# Shaping a minibinder against Protein yippee-like

A leucine on a loop of the target, the metazoan Protein yippee-like, offered a hydrophobic knob around which a 94-residue minibinder gathered nonpolar side chains. All structures and outcomes described here were computed rather than measured, so experiments might tell a different story.

Target sequence: MGRIFLEHPGGSRLFQCANCDTVLTNRGQLISTRFTGATGRAFLFNKVVNLNCSEVQDRVMLTGRHMVRDVSCKVCATKLGWIYEFATEDEQRYKEGHVILERALVSETDGIDDAHE

Starting binder: NPKPKEILPKDVKVEKDKDGDLVLIAKLKKKYLKYISDFVKEVIKQNKKEIESFLEEDEEADDEQVRVSPDGKYIEYIFPASKGPIIIRVEIIN

Predicted starting complex, target first:
Amino acid sequence: MGRIFLEHPGGSRLFQCANCDTVLTNRGQLISTRFTGATGRAFLFNKVVNLNCSEVQDRVMLTGRHMVRDVSCKVCATKLGWIYEFATEDEQRYKEGHVILERALVSETDGIDDAHE
Amino acid sequence: NPKPKEILPKDVKVEKDKDGDLVLIAKLKKKYLKYISDFVKEVIKQNKKEIESFLEEDEEADDEQVRVSPDGKYIEYIFPASKGPIIIRVEIIN
């Protein structure tokens, strides 16, 4: 209790940290499922809550150089993906401000679809 | 600017390792080591078609790991991808 303030992302069809079930985002925020990270398939989301961010890192990627921060679950500290801070190539700028969550590290559950609400 | 010409990769070797994973091997002079990220970017650009042949259609392989060989003679940039990692090995020469 006390020290950690968590937000609810809103919407239905929620994504949660696979390790601790902390709610992170919803399907309405999903931009793309065509990304790949170290654990396999990764999802690009518009808005994600309940994360901590690392310091900014300069990474060379197959799509060009980006500045990113690693993101981790606010509750359990599991690394979940990264956030794009800056993309050097114009065609890559659509990623800026958006968050990658690795598919293997999150689970999708029915938030509002649970009619027992 | 003579720096762009001197860090443009030349004679990049395209190999497959024992696991069938794509390895691109390029050489970089030690005095240009501070430009290694730009150099790797150019290796990717010059070999875009070969790299794309190791990706699924519409795949964005946007993770990166960097490791230095124990003897310091090469630095590897490892890009996880669905069909296996794509590796750019930069050999450091005098």
């Amino acid at each position: 209790m006390g020290r950690i303030f968590l937000e609810h992302p809103g919407g239905s069809r929620l994504f949660q940290c696979a390790n601790c079930d902390t709610v992170l985002t919803n399907r309405g925020q999903l931009i793309s499922t065509r990304f790949t990270g170290a654990t396999g398939r990764a999802f690009l989301f518009n808005k994600v809550v309940n994360l901590n961010c690392s310091e900014v890192q300069d990474r060379v990627m197959l799509t060009g150089r980006h500045m990113v921060r690693d993101v981790s679950c606010k509750v359990c500290a599991t690394k979940l993906g990264w956030i794009y801070e800056f993309a050097t190539e114009d065609e890559q700028r659509y990623k800026e401000g958006h968050v990658i969550l690795e598919r293997a590290l999150v689970s999708e559950t029915d938030g509002i679809d649970d009619a027992h609400e | 600017n003579p720096k762009p010409k001197e860090i443009l990769p030349k004679d990049v070797k395209v190999e497959k390792d024992k696991d069938g994973d794509l390895v691109l091997i390029a050489k970089l002079k030690k005095k240009y080591l501070k430009y290694i990220s730009d150099f790797v970017k150019e290796v990717i650009k010059q070999n875009k078609k070969e790299i794309e042949s190791f990706l699924e259609e519409d795949e964005e392989a946007d993770d990166e790991q960097v490791r230095v060989s124990p003897d310091g003679k090469y630095i590897e940039y490892i890009f996880p991808a669905s069909k296996g990692p794509i590796i750019i090995r930069v050999e450091i020469i005098n």

That leucine, target Leu62, met binder Ile44, Ile51, Leu55 and Phe79. Nearby, an acidic binder loop, including Glu60, Asp62 and Asp63, ran along target residues Arg34 to Ala38 and reached the target's Arg59 and Lys95. Each design below was made from, and compared with, the best one so far, called the incumbent.

## 1. D62F

Carrying D62F, the binder was predicted to bind far more weakly than the starting design. In the binder's loop, Asp62 had formed a salt bridge with target Lys95 and hydrogen bonds with target Thr63 and Tyr84. A phenyl ring can supply neither, which probably explains the loss, although the variant could not be placed reliably on the target.

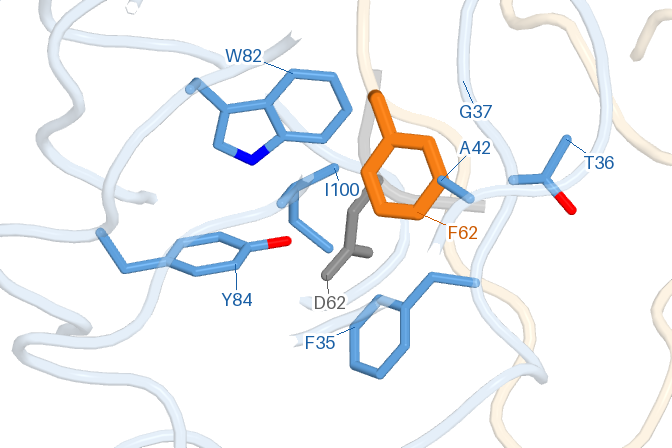
D62F, with the old side chain in gray, the new one in orange, and target residues including Phe35, Trp82 and Tyr84 in blue. These views use one predicted model apiece and draw its polar contacts as dashes; the description keeps to bonds found in a majority of the models.

## 2. D63G

Once the binder acquired D63G, the modelled complex became far more stable. Binder Asp63 had rested against target Gly37 and Trp82 and paired with target Arg59, but it also lay near the like charge of target Glu102. Glycine gave up these contacts and formed a main-chain hydrogen bond with target Thr36. Its conformational freedom, perhaps with relief from repulsion, seems to have been worth more than the salt bridge. This design became the incumbent.

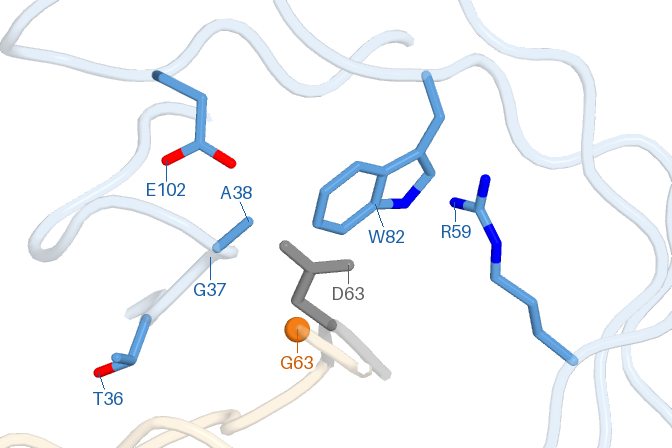
D63G beside target Thr36, Gly37, Arg59, Trp82 and Glu102.

## 3. F79Y

The predicted effect of F79Y was much weaker binding. From the binder's fourth strand, Phe79 had lain across target Val60, Met61 and Leu62, whereas tyrosine held only Leu62. In this background, accommodating the added hydroxyl may have shifted the ring off part of the hydrophobic patch.

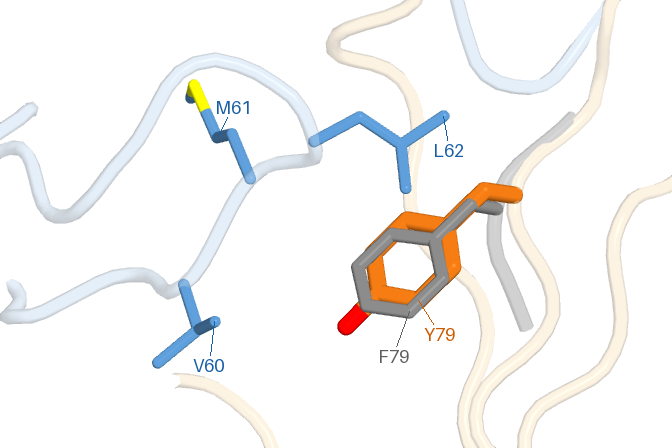
F79Y with target Val60, Met61 and Leu62.

## 4. A61I+P80K

With A61I+P80K, computed binding deteriorated sharply. Both positions lay in binder loops, where Ala61 had only grazed target Thr36, Leu62 and Thr63, and Pro80 had rested on target Gly37 and Ala38. No trustworthy arrangement of the complex emerged. Crowding by isoleucine and loss of proline's rigidity were both plausible causes, but the pair could not be disentangled.

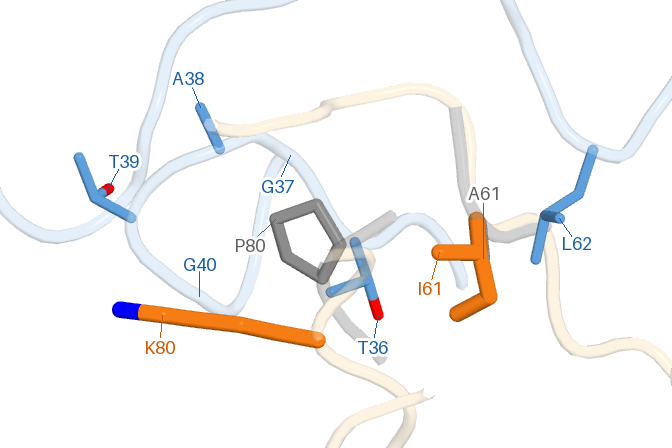
A61I+P80K near target Thr36, Gly37, Ala38 and Leu62.

## 5. A61Q

The binder was altered by A61Q, and its predicted grip loosened greatly. Gln61 and binder Leu55 gained contact with target Leu62, and binder Gln65 bonded to the backbone of target Ala38, while binder Glu57 lost a backbone hydrogen bond to target Arg34. The larger side chain may have displaced the loop. Added contacts were evidently no guarantee of a better design.

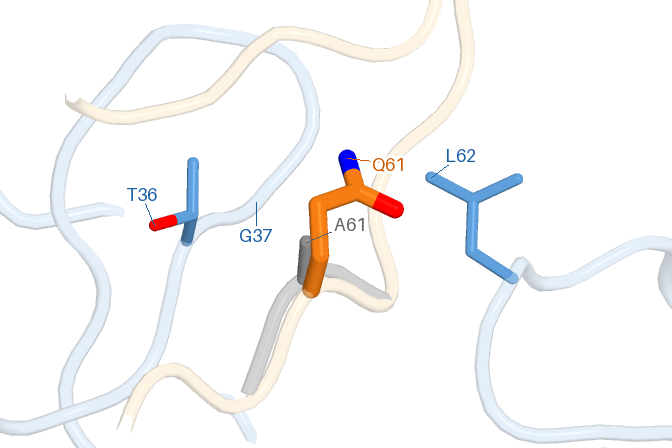
A61Q with target Thr36, Gly37 and Leu62.

## 6. D58G

D58G made the binder superior to the incumbent in predicted binding. Asp58, in the binder's loop, had leaned on target Arg34, which glycine scarcely reached. The contacts did not explain the gain, though a more flexible backbone might have let the neighbouring residues settle better. D58G was carried forward alongside D63G.

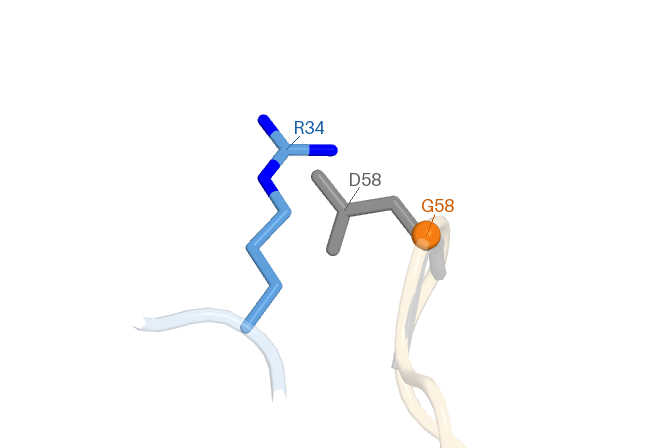
D58G next to target Arg34.

## 7. V40A+D62E

Carrying V40A+D62E, the binder was severely impaired in modelled binding. Position 40, in its first helix, only brushed target Val60 before and after. Glu62 kept the aspartate's polar partners and added contact with target Phe35 and Trp82, but binder Glu64 lost its salt bridge to target Arg59, and binder Lys41 went from resting on target Arg65 to an unfavorable meeting of like charges. The longer acid may have strained the loop, although neither substitution was tested alone.

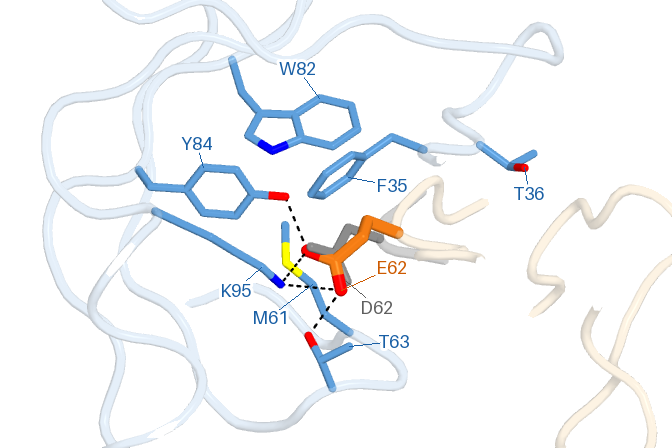
D62E among target Phe35, Thr63, Trp82, Tyr84 and Lys95.

## 8. E60W+F79W

With E60W+F79W, the complex was expected to be far less stable. Binder Glu60 had tied the loop to the backbone of target Arg34 and Thr36, while its carboxylate engaged target Tyr94 and Lys95. Tryptophan removed that charge, and the other substitution enlarged the ring facing target Val60 to Leu62. The variant had no dependable modelled position, and either change could have been responsible.

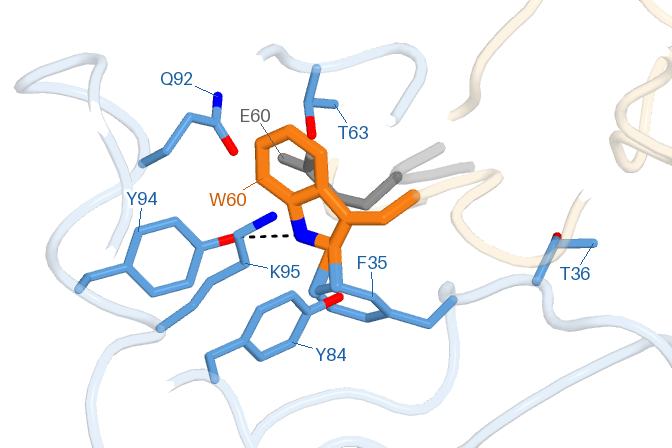
E60W with target Phe35, Thr36, Tyr94 and Lys95.

## 9. G63K

The predicted effect of G63K was much weaker binding. Lysine reached target Gly37, Ala38 and Trp82 but brought a positive charge close to target Arg59. Binder positions 62 and 63 both lost their main-chain bonds to target Thr36, and binder Glu64 lost its pairing with Arg59. Since an acid and a base both did much worse than glycine, the close approach of the backbone probably mattered more than charge.

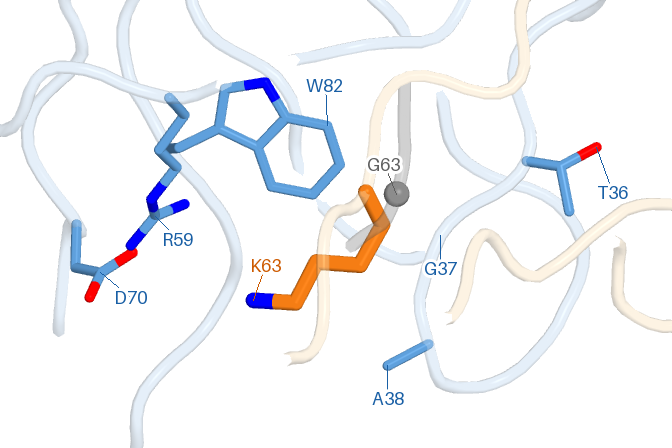
G63K beside target Thr36, Gly37, Ala38, Arg59 and Trp82.

## 10. K41L+Q65T

With K41L+Q65T, computed binding improved. On the binder's first helix, Lys41 had lain against target Arg65, another positive residue. Leucine kept that contact without the charge and extended to target Val60 and Gly64, while binder Tyr77 also settled on Val60. Position 65, in the binder's third strand, had no lasting target partner either way. The contacts suggested a better hydrophobic fit, but the substitutions were not separated, and both entered the incumbent.

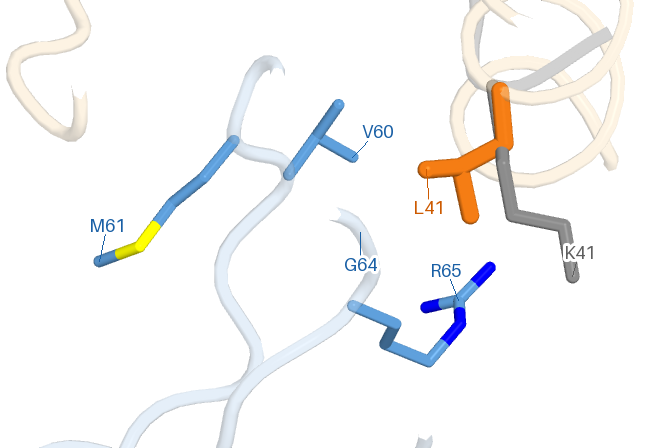
K41L with target Val60, Met61, Gly64 and Arg65.

## 11. F79Y

The new incumbent was altered by F79Y, and its predicted grip stayed about as it was. This time tyrosine held target Met61 and Leu62 and hydrogen-bonded to the backbone of target Val60, although binder Leu41 left target Arg65 and binder Tyr77 left Val60. Finding a polar partner may be why the hydroxyl was tolerated here, unlike in design 3. A substitution's effect can depend on its background. Phe79 was retained.

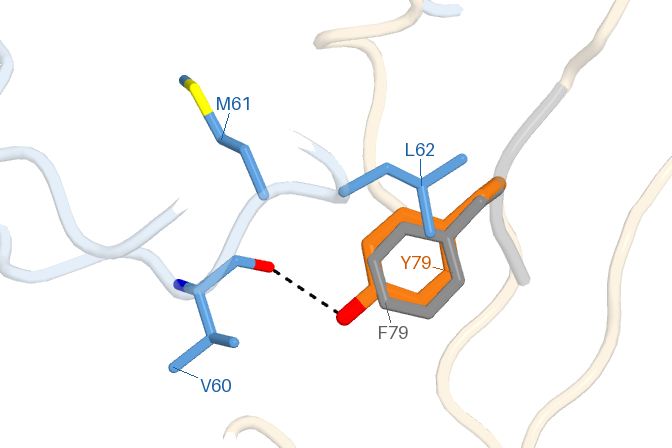
F79Y alongside target Val60, Met61 and Leu62.

## 12. L41Y+E59L

L41Y+E59L made the binder inferior to the incumbent in predicted binding. Tyr41 gained a hydrogen bond to target Glu89 but lost touch with target Val60, as did binder Tyr77 and Phe79. In the loop, Leu59 traded the glutamate's hydrogen bond to target Thr36 for packing against target Arg34, Phe35, Thr36 and Arg41. Uncovering Val60, losing that bond, or both may have outweighed the gains.

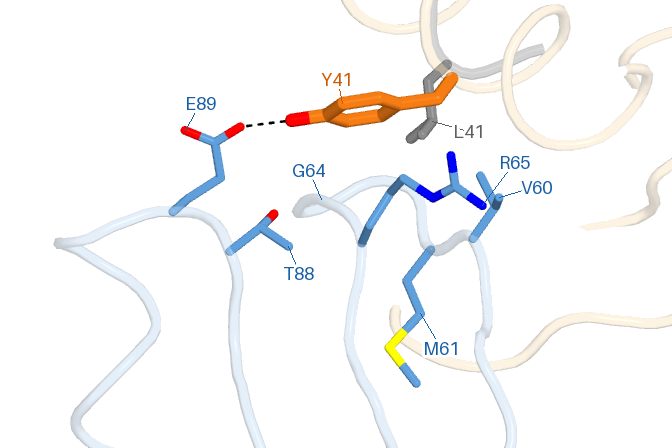
L41Y near target Val60, Gly64, Arg65 and Glu89.

## 13. E59F+A61S

Carrying E59F+A61S, the binder was impaired in computed binding. Phe59 lay against target Arg34, Phe35 and Arg41 but lacked the hydrogen bond to target Thr36, while Ser61 stayed as marginal to the interface as alanine had been. Together with design 12, this hinted that binder position 59 preferred a polar bond to hydrophobic bulk, although a second substitution clouded each comparison.

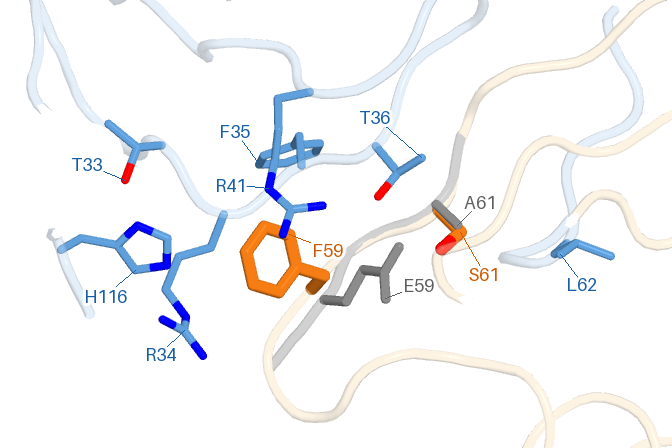
E59F+A61S with target Arg34, Phe35, Thr36, Arg41 and Leu62.

## 14. I44L+D62T

Once the binder acquired I44L+D62T, the modelled complex became far less stable. Leu44, in the first helix, touched target Leu62 just as isoleucine had. Thr62 bonded to the backbone of target Thr36 but lost the aspartate's links to target Thr63, Tyr84 and Lys95, and binder Gly63 lost its own bond to Thr36. The missing carboxylate was the likelier cause, though a cost from I44L could not be excluded.

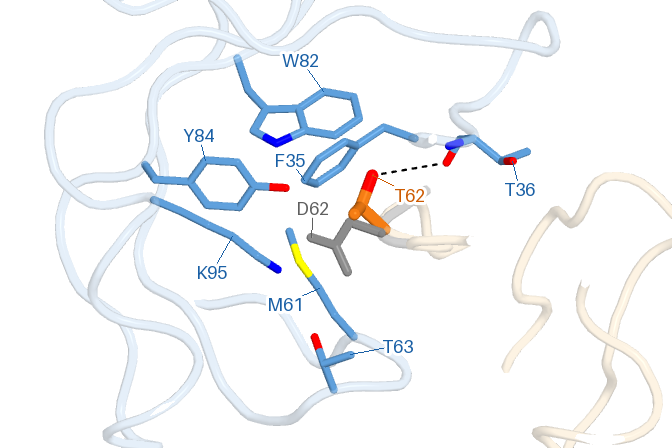
D62T among target Thr36, Thr63, Trp82, Tyr84 and Lys95.

## 15. L41F+F79V

The expected effect of L41F+F79V was much weaker binding. Binder Phe41 met target Thr63, Gly64 and Glu89, giving up leucine's hold on target Val60 and Arg65. The small Val79 reached target Leu62 but neither Val60 nor Met61. Binder Val40 did gain contact with Val60, yet this apparently failed to replace the hydrophobic cover lost at the substituted positions.

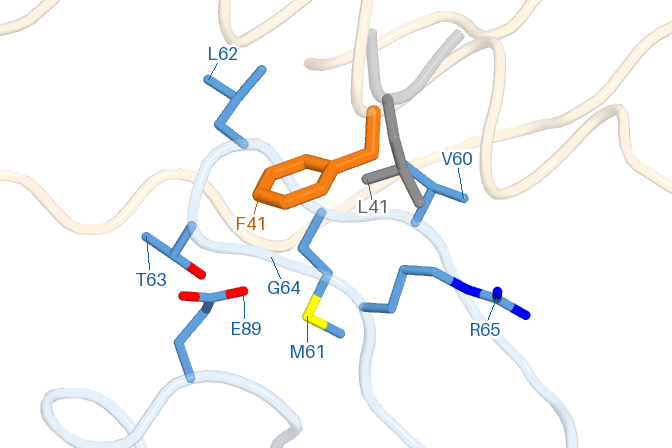
L41F with target Val60, Thr63, Gly64, Arg65 and Glu89.

## 16. E60W+D62T

With E60W+D62T, predicted binding deteriorated steeply. Both loop positions kept their main-chain hydrogen bonds, and the new side chains found surfaces to rest on, including target Gln92 for Trp60 and target Trp82 for Thr62. Gone were the salt bridges to target Lys95, the hydrogen bonds to target Thr63, Tyr84 and Tyr94, and binder Gly63's bond to target Thr36. Packing seemed a poor replacement for this polar network.

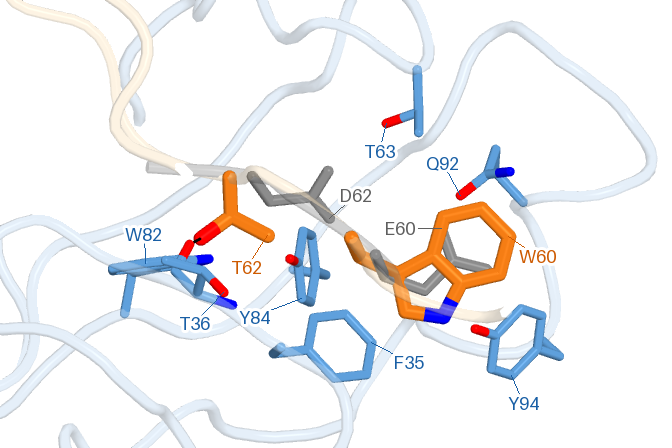
E60W+D62T amid target Phe35, Thr36, Trp82, Tyr84, Gln92 and Tyr94.

## 17. I51M+E64L

The binder was altered by I51M+E64L, and its modelled grip was essentially unchanged. In the first helix, Met51 made lighter contact with target Leu62 than isoleucine had. In the loop, Leu64 settled onto target Val60, which glutamate had only skimmed. A loss and a gain may have cancelled, or neither mattered much. The incumbent stayed.

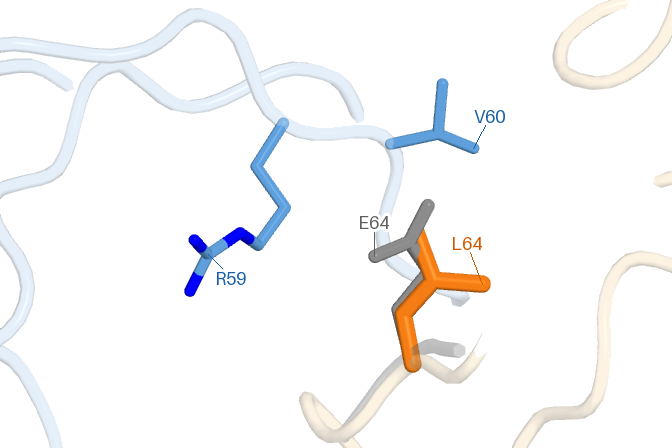
E64L beside target Arg59 and Val60.

## 18. A81Y

A81Y left the binder inferior to the incumbent in computed binding. At this binder loop position, alanine and tyrosine alike made only glancing contact with target Thr36. The large ring gained no new partner, and the contacts offered no explanation for the decline.

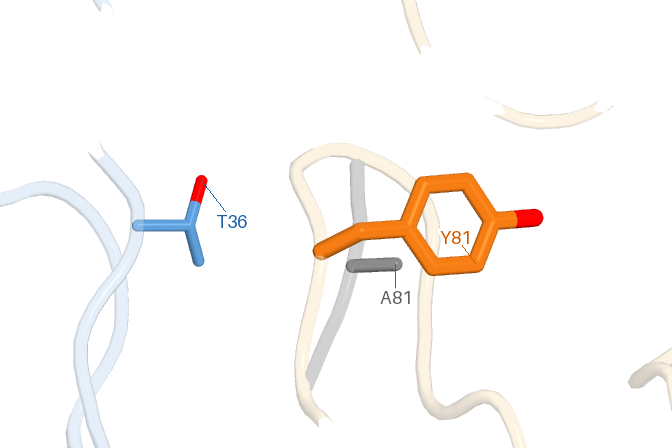
A81Y near target Thr36.

## What the target wants from a binder

The best design overall was design 10, carrying K41L+D58G+D63G+Q65T. It was predicted to bind far better than the starting design, and its interface was modelled with confidence.

Final binder: NPKPKEILPKDVKVEKDKDGDLVLIAKLKKKYLKYISDFVLEVIKQNKKEIESFLEEGEEADGETVRVSPDGKYIEYIFPASKGPIIIRVEIIN

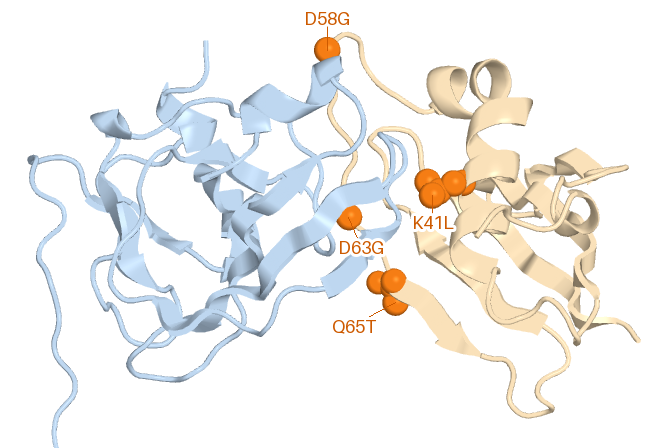
The whole final complex, with the target in pale blue, the binder in pale orange, and side chains that differ from the start as orange spheres.

The predictions favored a binder loop that pairs its backbone with target Arg34 and Thr36 and presents Glu60 and Asp62 to target Lys95 and the hydroxyls of target Thr63, Tyr84 and Tyr94. Every design that replaced either acid fared far worse, though most carried a second substitution. Around these acids, the predictions preferred small residues: glycine at 58 and especially at 63, and alanine at 61. More tentatively, they preferred a hydrogen-bonding glutamate at 59.

They also favored a fitted hydrophobic cover over target Val60, Met61 and Leu62, supplied by binder Leu41, Ile44, Ile51, Tyr77 and Phe79, with binder Asp38 pairing with target Arg65 alongside. Phenylalanine was the dependable choice at 79, with tyrosine tolerated in only one background. On this computed evidence, a binder should avoid a charged side chain at 63 and added bulk at 61 or 81, and, judging from paired substitutions alone, aromatic rings at 41 and valine or tryptophan at 79.